# Reshaping a minibinder against phosphopantetheine adenylyltransferase

A tyrosine projects from a helix of bacterial phosphopantetheine adenylyltransferase, and the 91-residue minibinder that began this run gathered phenylalanines and a methionine around its ring.

Target: MSKIGVFPGSFDPFTKGHEAVVRKSLGLFDKIIIAVGINSSKNYMFELEKRFEHINELFKNDDQVEVQSFQKLTVEFCKEVGASHIVRGLRDSKDFQYEKSIAHMNFDISGIDTVFFLTEQKYSAINSSIIREIHRNNGSIEPFVTKPHLLV

Starting binder: GARHPFLEAFLDFRPNDGDFDRADDEDREEYFEFFRKFYREIRNNPDGRELAREFLKQWQEFDDDDDPEFFKKMFKAFKKFMRKYEKAQKR

Computed backbone of the complex, before any changes:
Amino acid sequence: MSKIGVFPGSFDPFTKGHEAVVRKSLGLFDKIIIAVGINSSKNYMFELEKRFEHINELFKNDDQVEVQSFQKLTVEFCKEVGASHIVRGLRDSKDFQYEKSIAHMNFDISGIDTVFFLTEQKYSAINSSIIREIHRNNGSIEPFVTKPHLLV
Amino acid sequence: GARHPFLEAFLDFRPNDGDFDRADDEDREEYFEFFRKFYREIRNNPDGRELAREFLKQWQEFDDDDDPEFFKKMFKAFKKFMRKYEKAQKR
Repeated sequence: MSKIGVFPGSFDPFTKGHEAVVRKSLGLFDKIIIAVGINSSKNYMFELEKRFEHINELFKNDDQVEVQSFQKLTVEFCKEVGASHIVRGLRDSKDFQYEKSIAHMNFDISGIDTVFFLTEQKYSAINSSIIREIHRNNGSIEPFVTKPHLLV
Repeated sequence: GARHPFLEAFLDFRPNDGDFDRADDEDREEYFEFFRKFYREIRNNPDGRELAREFLKQWQEFDDDDDPEFFKKMFKAFKKFMRKYEKAQKR
């Protein structure tokens, strides 16, 4: 039986923190789908095509990892692809309070449970918003993003 | 029927001068406890599943792990959901 997990997010961009979460999850799942959420009301800094190419390159030698996009409830996407769990990273206790409430609601309406992986402390301050600000100001994001040249 | 008491309490909720981002962790924990109680009550209602799905959809449209206003957006979405639910129960 194949265990499939879904790791959802905007990934604008996909960070070293996100990368670490995916790699930790490969020990528990036969396949991880990195699910790029499309929200028409958001203005993304990096083009969807570039975000896909970036993630695919990072995992090109990992046949357990797949990238897809979606425009529905995460739990509906999970059922569509046969996933049993949502995978999320946790940076601090504040994140847990939010994630717990959402995980309970997702489970109650769908039966899809959530697995949390603790973010390593060295990555806990990394978030895409800070990275986008650095990039907007022509700063290097290489400390936070693997192979960032693929995003442009 | 009767208006749900949990809904009444939530609609009157006013964290720290109406700015949720300035609330301490204890206030946020109580907010989530009220939210869980509300969801449990809704779940026992035939229409509750669809209302919960609508809230989750709105949450996903505003959810961004990197958004510093995540709490404010989630709070606004939840209040909007609760108001819609109360209106449906009155009619």

Nothing here was measured; all structures and binding effects are computational predictions. Each round made substitutions in the template, the best binder so far.

## Round 1: R28Q + R53A + L56I

Binder R28 lay near the like charge of target K94, R53 formed a salt bridge with target E76, and L56 rested against target I102, M105 and I109. The modeled substitutions appeared to leave binding about the same, so the template stayed.

Q28 met target K94, A53 lost the bridge, and I56 remained on the hydrophobic patch. Relieving one repulsion may have offset losing one attraction.

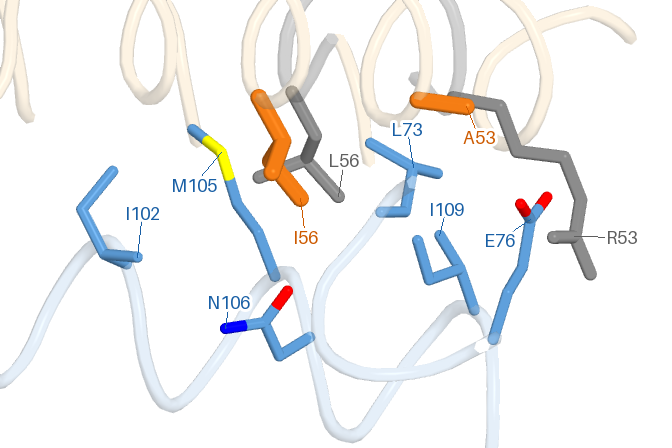
L56I and R53A (old side chains gray, new orange) near target L73, E76 and M105 (blue). Dashes in these pictures mark polar contacts in a single prediction; some don't hold up in repeat predictions, and the text doesn't count them.

## Round 2: L56Y + Q60Y + D64E

Beside L56 on binder helix 3, Q60 hydrogen-bonded to the backbone of target K72 and T74, while D64 paired with target R132. The predicted verdict was impaired binding.

The variant could not be placed reliably. Perhaps the tyrosines were too bulky for these sites.

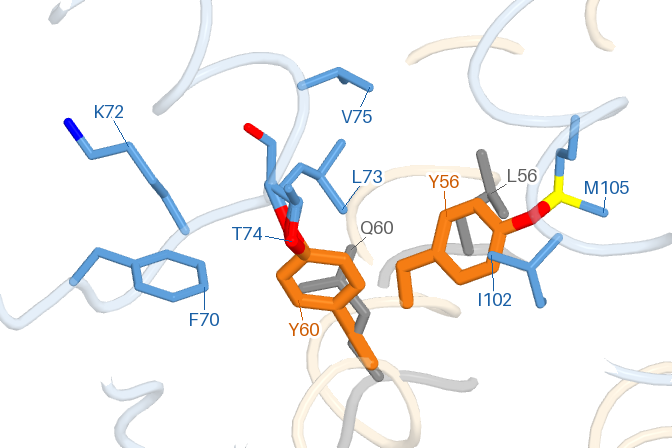
Q60Y and L56Y near target K72, T74 and M105.

## Round 3: R36K + R43G + F70M

Binder R36 sat near target K100, R43 paired with target D108, and F70 touched target Y98. The variant was predicted to stick about as well as the template and was not kept.

None of the replacements held a steady contact, suggesting that the old interactions added little on balance.

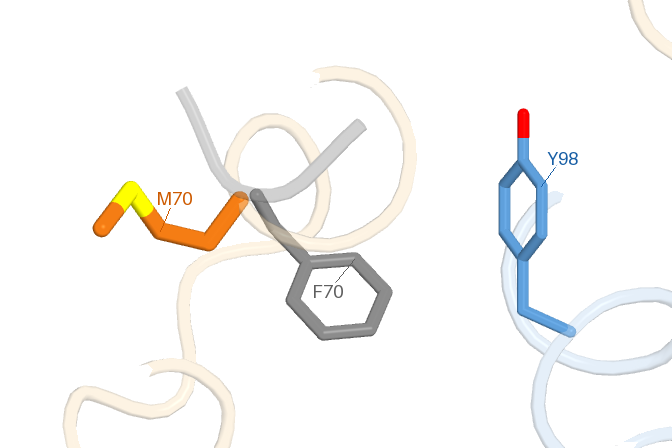
F70M beside target Y98.

## Round 4: E29R + Y39L + Q60Y

Binder E29 had no lasting partner, Y39 lay against target M105 and D108, and Q60 held the target backbone. This variant likely ranked below the template as a binder.

Its position was uncertain. Q60Y, shared with round 2, was a plausible cause.

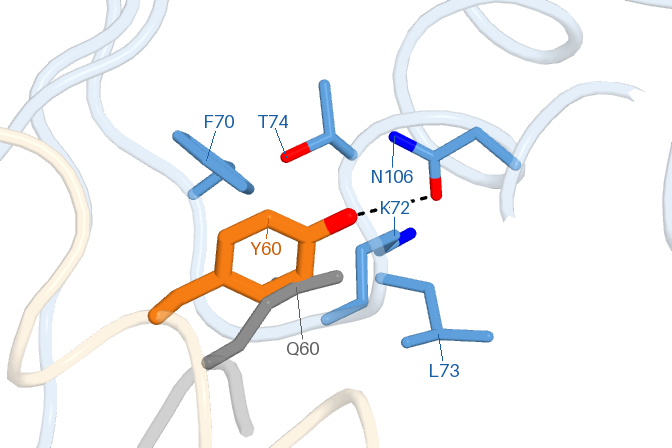
Q60Y near target K72, L73 and T74.

## Round 5: L56K + Q60R + D66S

Binder L56 and Q60 held their original contacts, and loop residue D66 touched target N127 and S128. With the substitutions, the predicted complex was weaker.

No dependable arrangement emerged. Lysine would be costly to bury on a hydrophobic patch, and arginine may not reproduce glutamine's hydrogen bonds.

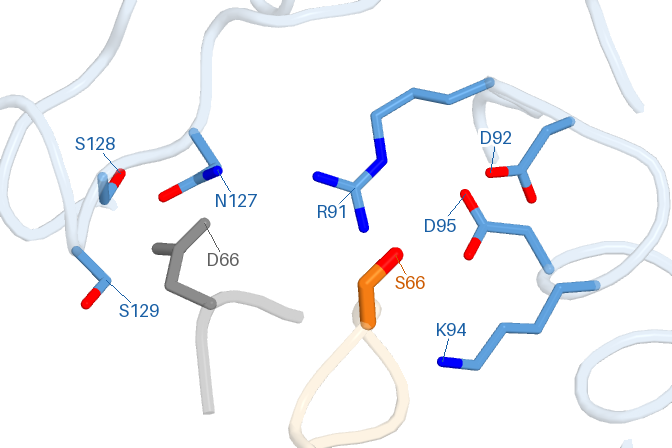
D66S near target N127 and S128, with the variant laid onto the template's pose.

## Round 6: E29T + F32L + Y39E

On binder helix 2, E29 was unengaged, F32 covered target Q97 and Y98, and Y39 met target M105 and D108. The modeled changes appeared to enhance binding, and this became the template.

T29 stayed free, L32 kept target Q97, and E39 touched target H104 and M105. Binder R28 no longer crowded target K94, which may have helped, though no substitution could be credited alone.

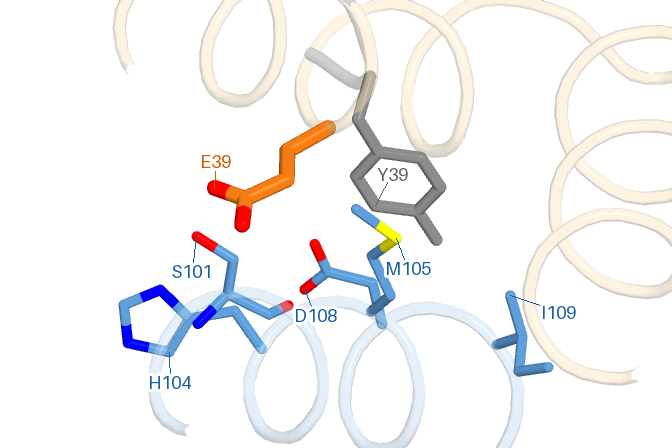
Y39E near target H104, M105 and D108.

## Round 7: D63Q + D64N + E69D

Binder D63 now paired with target R88, D64 grazed target R132, and E69 had no steady partner. The computed verdict was essentially no change, and the template stood.

Q63 hydrogen-bonded to target E99, and the N64 backbone to target S10. These gains perhaps just balanced the lost salt bridge.

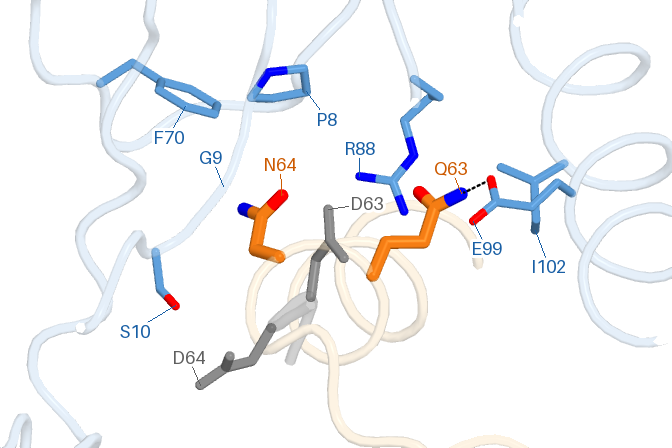
D64N and D63Q near target S10, R88 and E99, with the old binder laid onto the new pose.

## Round 8: E39Y + Q60L + F71V

Binder E39 touched target H104 and M105, Q60 bonded to target K72 and T74, and F71 leaned on target Y98. The variant was predicted to stick far worse than the template.

Its placement was unresolved. Tyrosine had been accommodated at 39 before, so suspicion fell on L60, whose side chain cannot hydrogen-bond, and the smaller V71.

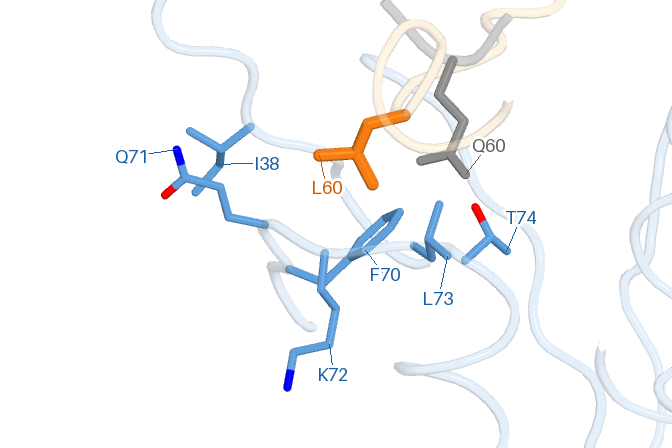
Q60L near target K72, L73 and T74.

## Round 9: F20L + R28I + L32E

Binder F20 and R28 contacted target Y98, and L32 contacted target Q97. The variant likely ranked alongside the template, which was retained.

L20 disengaged, while I28 and E32 met target Q97, the glutamate through a hydrogen bond. This edge of the interface seemed to accept varied chemistry.

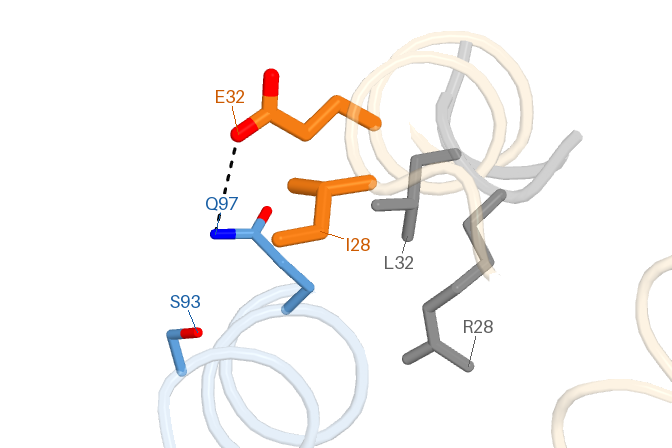
R28I and L32E near target S93 and Q97, with the old binder laid onto the new pose.

## Round 10: F35S + F38W + E39L

Binder F35, F38 and E39 all touched target M105, with F35 also reaching target Y98 and S101. The substituted complex was computed to be weaker.

The model gave no trustworthy contacts. Serine may have left a cavity, or tryptophan crowded its neighbors.

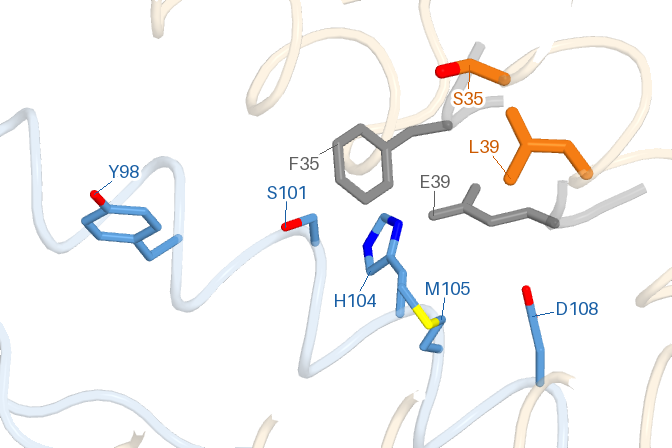
F35S and E39L near target Y98, S101 and M105.

## Round 11: R28L + E39F + R43L

Binder R28 lay on target Y98, E39 on target H104 and M105, and R43 paired with target D108. In the model, these substitutions appeared to enhance binding greatly, giving a new template.

The binder shifted. L28 met target K94, F39 covered target M105 and I109, and L43 reached target D108 and I109. Binder R36 gained a hydrogen bond to target H104, while F35 and F38 left target M105. Covering the nonpolar patch with hydrophobic rather than charged side chains probably outweighed the lost salt bridge.

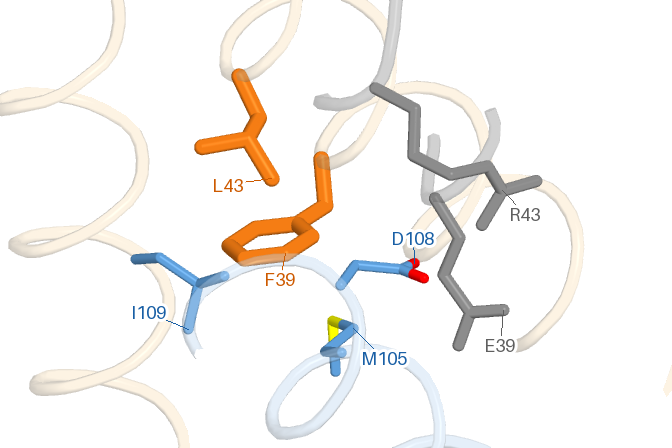
E39F and R43L near target M105, D108 and I109, with the old binder laid onto the new pose.

## Round 12: F39I + R49A + Q60W

Binder F39 spanned target M105 and I109, R49 bonded to the latter's backbone, and Q60 held target K72 and T74. The predicted verdict was severe impairment.

The binder moved, I39 kept only target M105, and A49 lost contact. W60 turned to target I102 and M105, apparently a poor exchange for the loop hydrogen bonds.

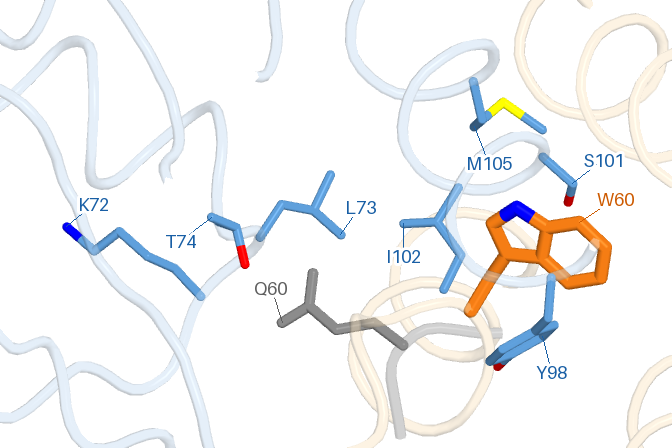
Q60W among target K72, T74, I102 and M105.

## Round 13: R40Y + L43W + R53I

Binder R40 and R53 formed salt bridges with target D108 and E76, respectively, and L43 touched target D108 and I109. The variant was expected to stick far worse than the template.

Both bridges vanished, and W43 reached target L73 as the binder shifted. Losing R53 had been tolerated in round 1, so the added bulk on helix 2 seemed the likelier cause.

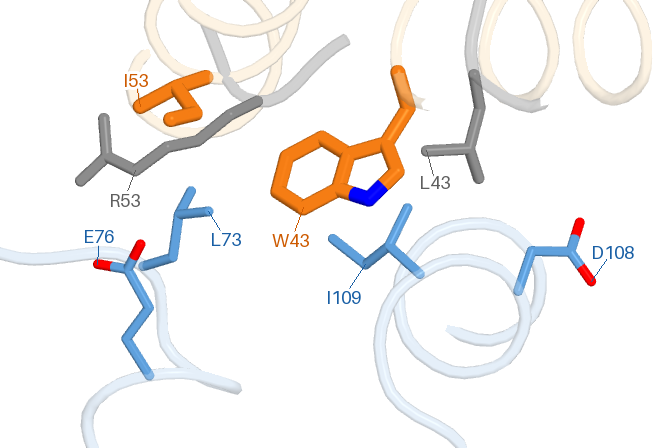
L43W and R53I near target L73, E76 and I109.

## Round 14: I42V + D63Q + D64N

Binder I42 had no steady target contact. D63 bonded to target Y98 but sat near the like charge of target E99, and D64 engaged target S10 and K42. The predicted complex was tighter, and the variant became the template.

V42 remained unengaged, Q63 hydrogen-bonded to target E99, and N64 met target G9 and S10. The same amide pair had made little difference in round 7, where D63 had a salt bridge to lose. Here it may have relieved repulsion, although I42V could also have contributed.

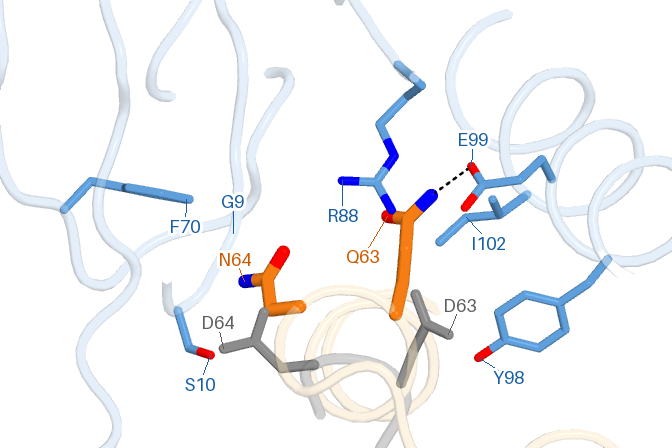
D64N and D63Q near target G9, S10 and E99.

## Round 15: L32I + F39L + F62M

Binder L32 touched target Q97 and S101, F39 spanned target M105, D108 and I109, and F62 brushed target Y98. The variant likely ranked far below the template as a binder.

I32 kept only target S101, L39 only target M105, and M62 stayed marginal. Binder L43, F55 and L56 also lost contacts, suggesting that packing had loosened across both helices.

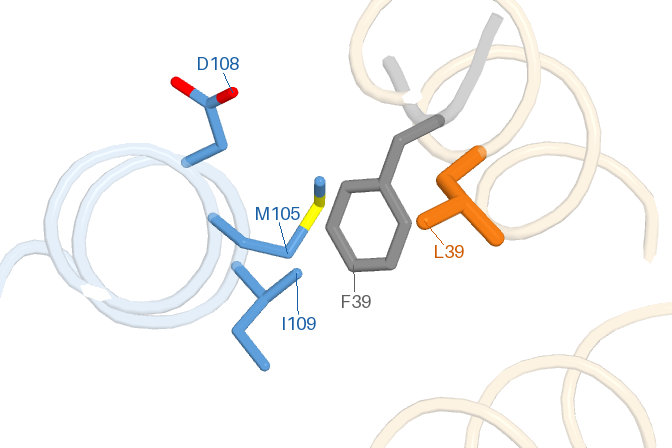
F39L near target M105, D108 and I109.

## Round 16: L32A + F39M + F71L

Binder L32 and F39 held those same template contacts, and F71 lay against target K94 and Y98. With these substitutions, the computed complex was much weaker.

A32 only skimmed target S101, M39 kept just target M105, and L71 just target Y98. Like isoleucine and leucine, methionine at 39 apparently could not match the ring's coverage, though the other smaller side chains may have shared the blame.

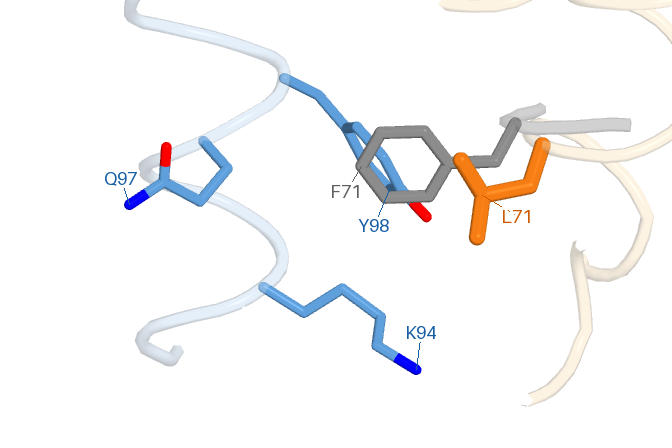
F71L near target K94, Q97 and Y98.

## The final design and what this target wants

The best design came from round 14 and carried R28L + E29T + F32L + Y39F + I42V + R43L + D63Q + D64N relative to the start. It was predicted to bind far better, with a confidently modeled interface.

Final binder: GARHPFLEAFLDFRPNDGDFDRADDEDLTEYLEFFRKFFREVLNNPDGRELAREFLKQWQEFQNDDDPEFFKKMFKAFKKFMRKYEKAQKR

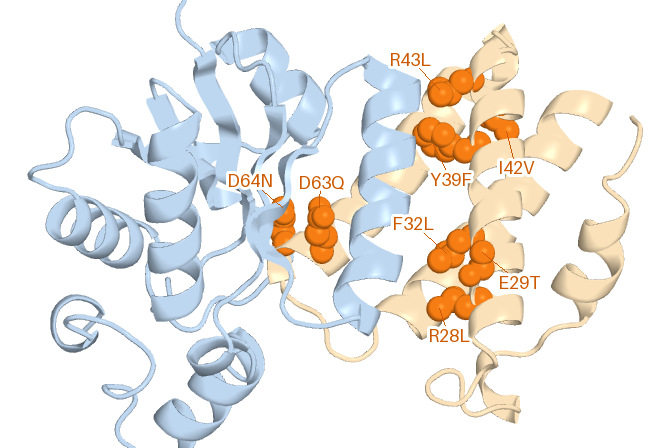
The final complex, with the target pale blue, the binder pale orange and side chains differing from the start as orange spheres.

The predictions favor hydrophobic cover over target I102, M105 and I109, supplied by binder F39, L43, F55, L56 and W59, with binder W59, F70 and F71 surrounding target Y98. They also favor neutral amides at the polar sites: binder Q60 against the backbone of target K72 and T74 and, in the final pose, Q63 beside target E99 and N64 beside target G9 and S10. Binder positions 28 and 32 accepted several kinds of side chain.

The predictions argue against replacing binder Q60, since every variant that did so fared worse. They also discourage exchanging F39 for a nonaromatic hydrophobic residue, putting lysine or tyrosine at 56, or adding large rings at 40 and 43. Because substitutions always came in groups, each of these preferences remains an inference.